# Nanobody design against a Vgr related protein

The target is a Vgr related protein from Synechococcales.

Target sequence: MEMIPYLSPASQEVLTIVSSRVRILENGPACNQYDIFGFFSAPRRELTICSSRILSFGQPERDFNETLLHESVHVAQACRSQFRSLWAFGIKRSAMPLSAAKAADLKKVLAFDSQLAQIDREAFYMENKPELVRFVVRKYCF

Starting nanobody, numbered sequentially along the chain: EVQLVESGGGLVQAGGSLRLSCVASGIITDETFLAWYRQPPGNERDWVATIFSSDTDYADSVKGRFTVSRDNAKNTLYLQMNSLEPEDTATYYCWDIFDDIWGQGTLVTVSS

Folding the sequences together gives this model.
């Protein structure tokens, strides 16, 4: 996988445990159709990293780690429902402060579907906290 | 049932320092997600700080002045408060985020 040289040891551990529950894919048609670095499909149980886009347009060490961790939060949220949907953990919004950049990204999600606000706030909050991501994946997927 | 008990509140003059403690009746580890909140008189609870493993976050109003820490051997969460201002006057609560358990609170009063 092209992402592995850029992953921190903690993110590699998250990749390992998440890959036992879902398929890990690099690139694909949806990466070409959207302005995104990754996504997760609960029905297909597929986590996709848009590695070519990250290498071309991103900062690989930051963006590979943050994208993998962000989508792994959604895996944990999906494990709560046995992959029927994404169930938020329910952490109080006030306890999840976001940087200005991440708050702007969340705002784009709110404009699209306001019911995703809690689910995506949790993912944006945790995407730079690999130990917390590992914890929620272990807690809900195993 | 796990209980959280805050202590260390009191009256302090502006510019002073105070350390709050939150003792858990159960075990605290690096994987216990803990927070401090405060409730100023007549207001709602406001977030102050969180800690998980080595990761800490702070509200902008306290950043640089307050430090959250944990001593797992003592099952205790701390909040070191420096350069206190009258606006820091509140009842301070600790919270176990995933178990949704709150302490009873400890009152901090900062006089001018």
């Amino acid at each position: 996988m092209e992402m592995i040289p850029y992953l921190s040891p903690a993110s590699q551990e998250v990749l390992t445990i998440v890959s036992s529950r879902v398929r890990i894919l690099e690139n694909g048609p949806a990466c070409n159709q959207y302005d995104i670095f990754g996504f997760f499909s609960a029905p297909r149980r597929e986590l996709t990293i848009c590695s070519s886009r990250i290498l071309s347009f991103g900062q690989p060490e930051r963006d590979f780690n943050e994208t993998l961790l962000h989508e792994s939060v959604h895996v944990a949220q999906a494990c709560r429902s046995q992959f029927r949907s994404l169930w938020a953990f329910g952490i109080k919004r006030s306890a999840m402060p976001l940087s200005a950049a991440k708050a702007a990204d969340l705002k784009k999600v709110l404009a699209f579907d306001s019911q995703l606000a809690q689910i995506d706030r949790e993912a944006f909050y945790m995407e730079n906290k690999p130990e917390l991501v590992r914890f929620v994946v272990r807690k809900y997927c195993f | 049932e796990v209980q959280l008990v805050e202590s260390g509140g009191g009256l302090v003059q502006a510019g002073g320092s105070l350390r709050l403690s939150c003792v858990a009746s159960g075990i605290i580890t690096d994987e216990t997600f803990l927070a401090w909140y405060r409730q100023p008189p007549g207001n709602e609870r406001d977030w102050v700080a969180t800690i998980f493993s080595s990761d800490t976050d702070y509200a902008d109003s306290v950043k640089g002045r307050f430090t959250v820490s944990r001593d797992n051997a003592k099952n205790t969460l701390y909040l070191q408060m420096n350069s206190l201002e009258p606006e820091d006057t509140a009842t301070y609560y600790c919270w176990d985020i995933f178990d949704d358990i709150w302490g009873q609170g400890t009152l901090v009063t900062v006089s001018s």

All structures here are predicted, and every change in binding is computed from them rather than measured.

## CDR2 and CDR1 near target Tyr125 and Glu131

Trial 1 makes Thr56Ile in the binder's CDR2, where the threonine has no consistent contact with the target. The mutation is predicted to strengthen binding and becomes part of the parent sequence, the design on which further mutations are made. Ile56 has no consistent partner either, so the contacts do not explain the gain.

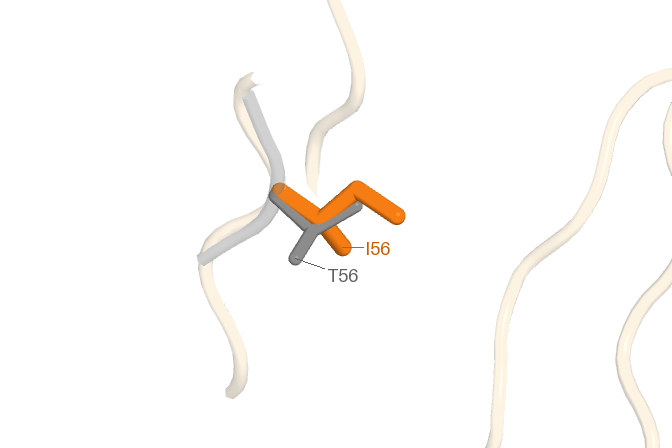
Thr56Ile has no target residue near enough to draw; close-ups show the old side chain in gray, the new one in orange and target residues in blue. Dashes in these pictures mark polar contacts in a single prediction; only those that persist from model to model count as bonds in the text.

Trial 2, Phe33Tyr, adds a hydroxyl to a CDR1 ring that rests against target Tyr125 and Leu132. Predicted binding weakens, and Phe33 stays. The tyrosine keeps the contact with Leu132 but loses Tyr125, which suggests that this largely nonpolar spot does not easily accommodate a longer ring with a polar tip.

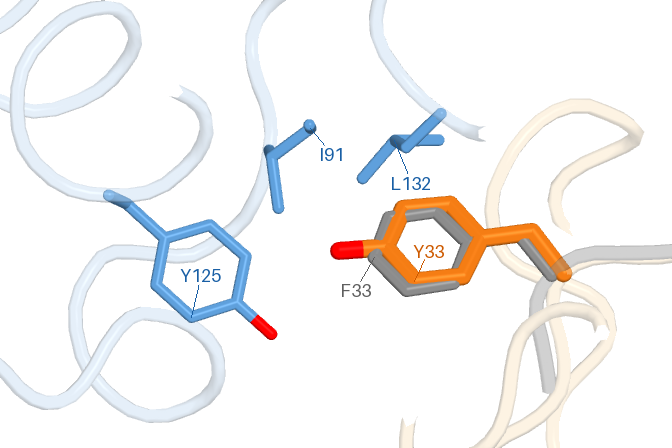
Phe33Tyr with target Ile91, Tyr125 and Leu132.

In trial 3, Ser53Pro replaces a CDR2 serine that hydrogen bonds to target Glu131. This is predicted to weaken binding greatly and is dropped. Pro53 makes no lasting contact. Binder Tyr37 also loses its hydrogen bond to the target Ala95 backbone, and binder Asp57 its salt bridge to target Lys129, although binder Asp99 gains one to target Lys139. Proline cannot donate a hydrogen bond, and its constrained backbone may shift how the whole nanobody sits.

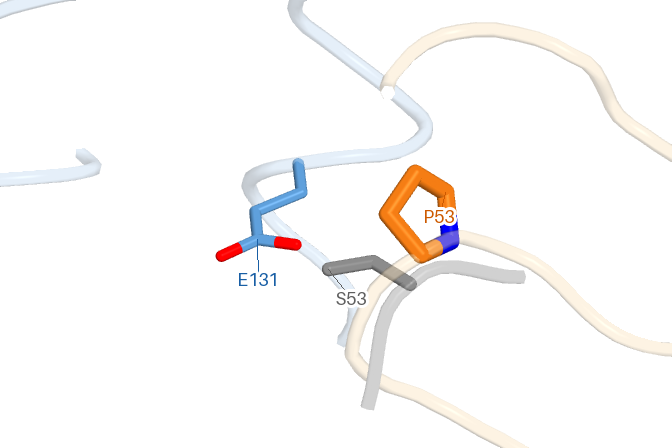
Ser53Pro beside target Glu131.

Trial 4 lengthens a CDR2 acid with Asp57Glu. The aspartate lies against target Pro97, hydrogen bonds to Tyr125 and forms a salt bridge with Lys129. Binding is predicted to strengthen, so Glu57 joins the parent sequence. It preserves both polar interactions and now packs against Tyr125 instead of Pro97. The extra methylene probably lets the carboxylate reach its partners more comfortably.

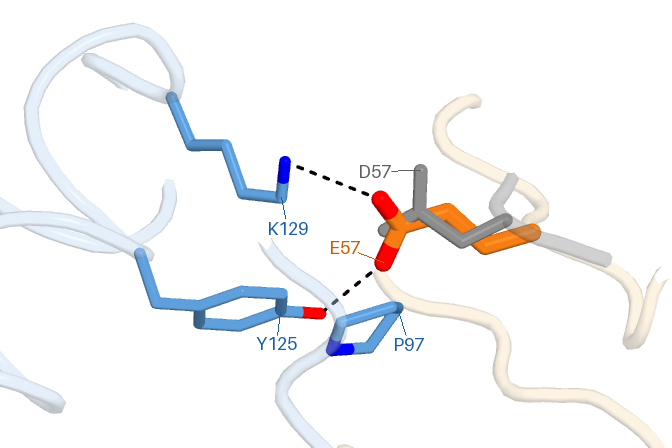
Asp57Glu among target Pro97, Tyr125 and Lys129.

Trial 5 changes CDR1 and CDR2 together with Phe33Met/Asp55Tyr. In the current parent sequence, Phe33 contacts target Leu132 and Asp55 only grazes target Lys129. The pair is predicted to strengthen binding, and both mutations carry forward. Met33 reaches target Tyr125 as well as Leu132, while Tyr55 lies along target Lys129 and Glu131 and hydrogen bonds to the Glu131 backbone. Flexible methionine may fit more closely, and tyrosine adds surface while removing a negative charge near Glu131. Their separate contributions are unknown.

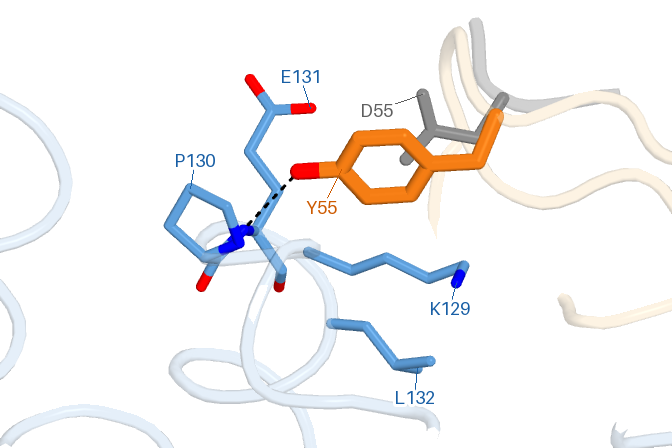
Asp55Tyr with target Lys129, Pro130, Glu131 and Leu132.

## The aromatic contacts around target Phe135

Trial 6 is Ser54Leu/Phe98Ser. Ser54 in CDR2 just brushes target Glu131, whereas Phe98 in CDR3 nestles among target Phe89, Ile91, Leu132, Phe135 and Val136. Predicted binding weakens sharply, and the parent sequence is retained. The variant cannot be placed reliably on the target. Taking a large ring out of a hydrophobic patch is the likelier cause, though Leu54 may contribute.

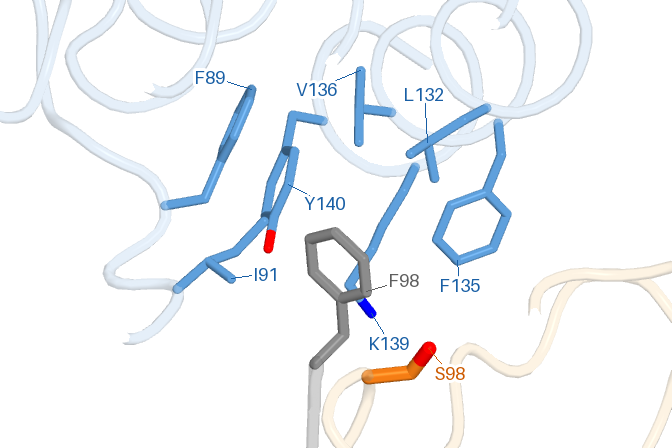
Phe98Ser, overlaid on the earlier design's pose, with target residues including Phe89, Ile91, Leu132, Phe135 and Val136.

Trial 7 puts positive charges into CDR2 with Phe52Arg/Ser53Lys. Phe52 covers target Glu131, Leu132 and Phe135, and Ser53 supplies its hydrogen bond to Glu131. The combination is predicted to weaken binding severely and is discarded. No dependable bound arrangement emerges. Any attraction to Glu131 apparently fails to make up for replacing an aromatic ring and a small hydrogen bond donor with long, charged chains.

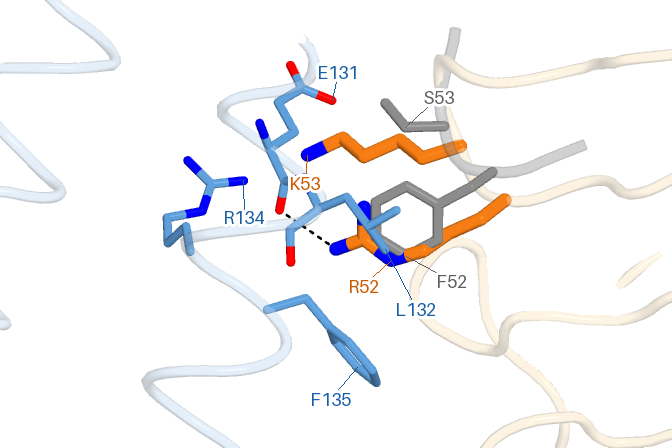
Phe52Arg/Ser53Lys facing target Glu131, Leu132, Arg134 and Phe135.

## The CDR3 edge at target Lys139

Trial 8, Asp99Glu, extends a CDR3 acid that scarcely reaches target Lys139. Predicted binding is essentially unchanged, so Asp99 remains. Glu99 does form a salt bridge with Lys139, but a pairing at the edge of an interface may gain little once competition from water and the ordering of flexible side chains are paid for.

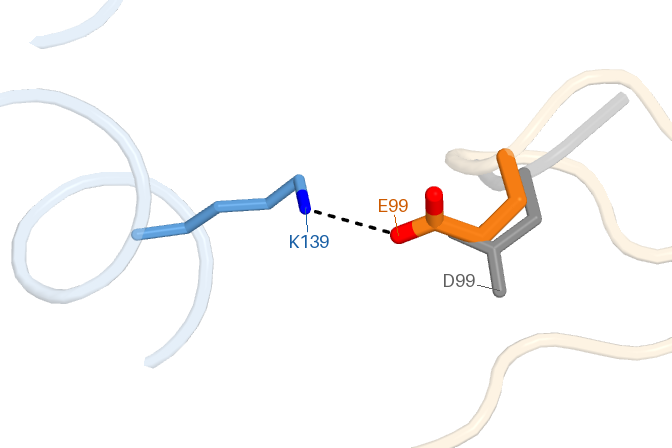
Asp99Glu beside target Lys139.

## Packing and charge from target Tyr125 to Phe135

In trial 9, Met33Phe/Ser53Arg alters the methionine that touches target Tyr125 and Leu132 and the serine bonded to target Glu131. Together they are predicted to weaken binding, and neither is kept. Phe33 touches the same residues as the methionine. Arg53 packs against Glu131 and forms a salt bridge with it, but also comes close to the positive target Arg134. Meanwhile, target Leu132 gains contact with binder Tyr55 and loses it with binder Phe98. Repulsion and repacking could both offset the salt bridge, and the return to phenylalanine may have its own cost.

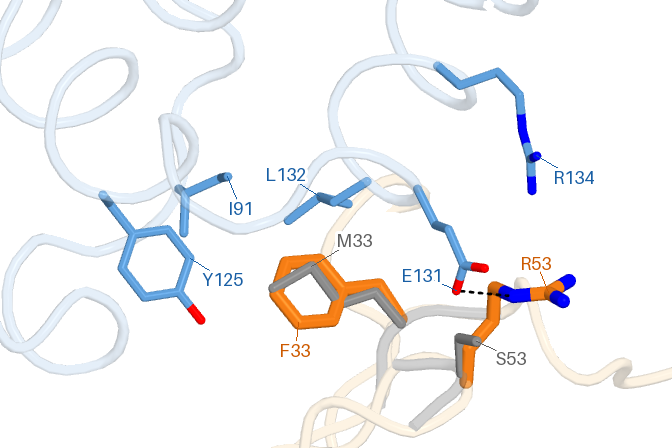
Met33Phe/Ser53Arg with target Ile91, Tyr125, Glu131, Leu132 and Arg134.

Trial 10 adds a methyl group through Ser54Thr, at a CDR2 position with only a glancing contact to target Glu131. Binding is predicted to stay about the same, and the parent sequence keeps serine. Thr54 has no persistent target contact, consistent with a side chain that contributes little directly.

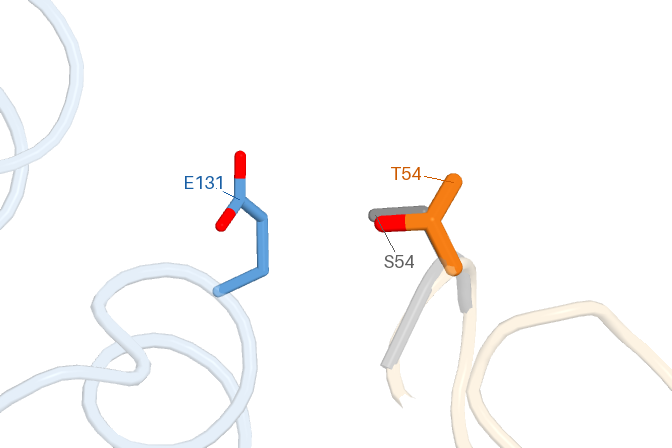
Ser54Thr near target Glu131.

Trial 11 makes Tyr55Glu/Glu57Asp in CDR2. Tyr55 rests on target Lys129 and Glu131 and bonds to the latter's backbone, while Glu57 engages target Tyr125 and Lys129. A large weakening of binding is predicted, so both mutations are set aside. Glu55 retains only a marginal contact with Lys129. Asp57 keeps the hydrogen bond and salt bridge but no longer packs against Tyr125. Trial 4 suggests that shortening residue 57 explains some of the loss, and trading the ring at 55 for an acid near Glu131 probably adds to it.

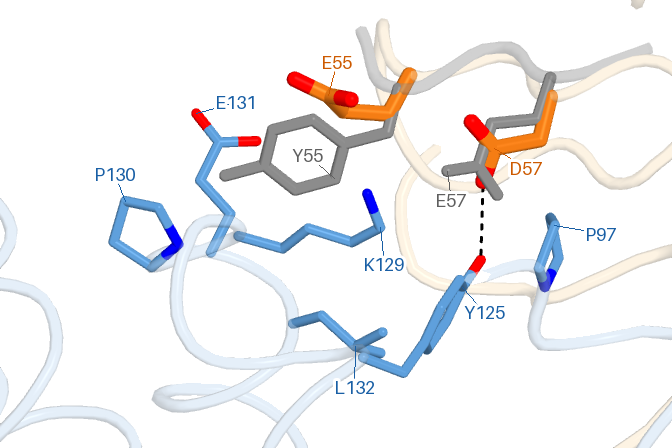
Tyr55Glu/Glu57Asp with target residues including Pro97, Tyr125, Lys129 and Glu131.

Trial 12, Met33Val, puts a short, branched side chain where the binder's methionine spans target Tyr125 and Leu132. It is predicted to weaken binding greatly, and Met33 stays. Valine loses both partners and touches target Phe135 instead, while binder Tyr55 loses its hydrogen bond to the target Glu131 backbone. In CDR3, Phe98 picks up target Met126 and Lys139, and Asp99 forms a salt bridge with Lys139. Valine seems too short for the original site, and the rearranged contacts apparently do not compensate.

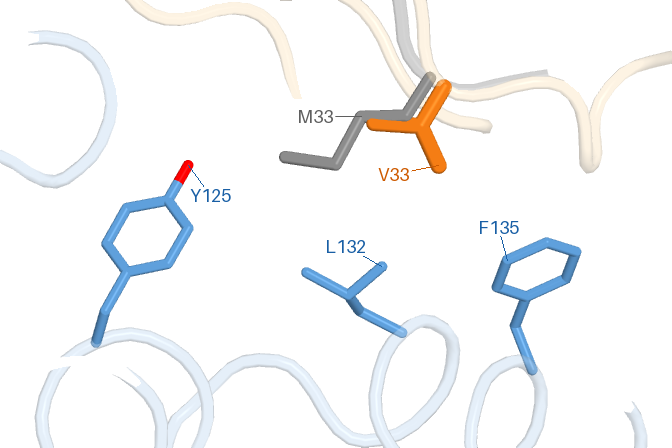
Met33Val with target Tyr125, Leu132 and Phe135.

With Glu57Gly, trial 13 removes the CDR2 side chain that packs against and hydrogen bonds to target Tyr125 and pairs with target Lys129. Predicted binding weakens, leaving the parent sequence as it is. Gly57 holds none of these contacts, which supports the view that the glutamate's interactions are useful ones.

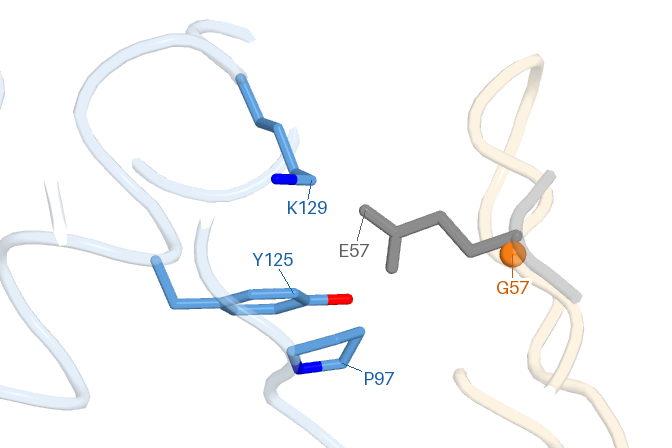
Glu57Gly opposite target Pro97, Tyr125 and Lys129.

## CDR3 and CDR1 along target Arg134 to Lys139

Trial 14, Asp99Ser, takes the charge off the CDR3 residue that lightly touches target Lys139. The prediction is for no appreciable change in binding, and the mutation is not adopted. Ser99 has no regular partner, while neighboring Phe98 gains contact with Lys139. Taken with trial 8, this suggests that an acid at binder position 99 is dispensable.

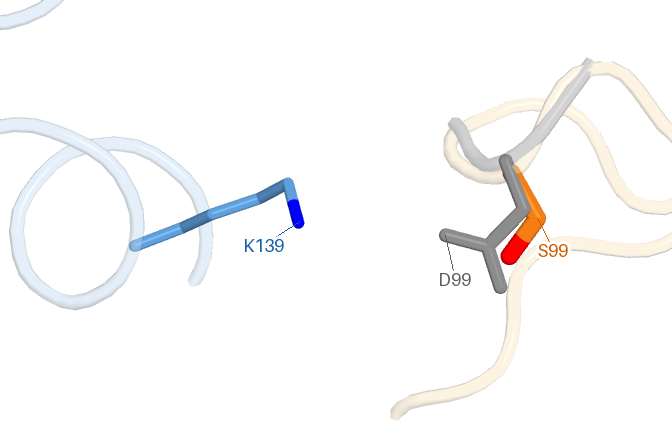
Asp99Ser near target Lys139.

Trial 15 introduces Glu31Val/Phe98Tyr. Glu31 in CDR1 forms a salt bridge with target Arg134 and leans on Phe135, and binder Phe98 occupies the target patch of Phe89, Ile91, Leu132, Phe135 and Val136. These mutations are predicted to weaken binding drastically and are not carried forward. The modelled placement is too uncertain to assign new contacts. Losing the salt bridge and pushing a hydroxyl into nonpolar surroundings are both plausible causes, and this trial cannot separate them.

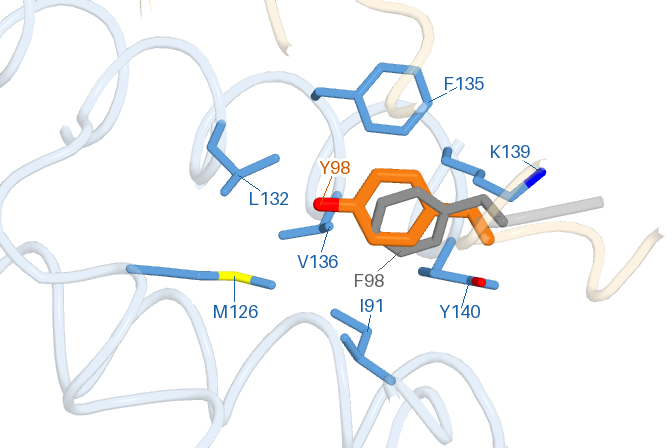
Phe98Tyr with target residues including Ile91, Leu132, Phe135 and Val136.

## CDR2 at target Tyr125 and Lys129

Trial 16, Glu57Lys, reverses the charge of the binder residue that hydrogen bonds to target Tyr125 and forms a salt bridge with Lys129. Binding is predicted to weaken greatly, so Glu57 is retained. The variant has no trustworthy bound pose. Repulsion from Lys129 would explain why lysine costs more than glycine, which simply removes the favorable contacts.

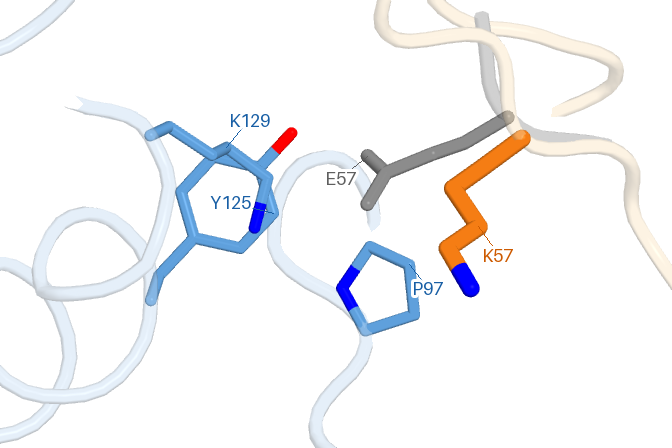
Glu57Lys with target Pro97, Tyr125 and Lys129.

## The whole interface

The best design comes from trial 5 and carries Phe33Met/Asp55Tyr/Thr56Ile/Asp57Glu. Together, these mutations are predicted to strengthen binding greatly over the starting nanobody, and the interface is modelled with confidence.

Final sequence: EVQLVESGGGLVQAGGSLRLSCVASGIITDETMLAWYRQPPGNERDWVATIFSSYIEYADSVKGRFTVSRDNAKNTLYLQMNSLEPEDTATYYCWDIFDDIWGQGTLVTVSS

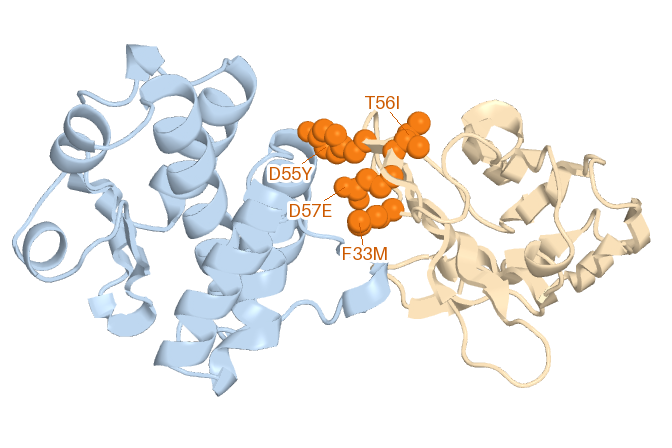
The final complex, with the target in pale blue, the binder in pale orange and side chains that differ from the start as orange spheres.

The predictions favor a binder that covers the hydrophobic target surface around Leu132 and Phe135 with Phe52 and Phe98, and reaches target Tyr125 with a long, nonpolar side chain such as Met33. Tyrosine and valine at 33 are disfavored. Both phenylalanines look worth preserving, as does Glu31 opposite target Arg134, although each is changed only alongside another mutation.

Around that core, the predictions favor an acid at binder position 57, preferably glutamate, to meet target Tyr125 and Lys129. Near target Glu131 they favor the small donor Ser53 and, on evidence from paired mutations, tyrosine over an acid at 55. Proline at 53 and glycine or lysine at 57 are best avoided, and the combinations that put positive charges at 52 or 53 also fare poorly.

Binder Ile56 is favored without an evident contact, while threonine at 54 and glutamate or serine at 99 make little predicted difference. Binder Tyr37, Trp47, Trp95, Ile97 and Trp102 contact the target stretch from Ile91 to Pro97, but their tolerance of mutation remains untested.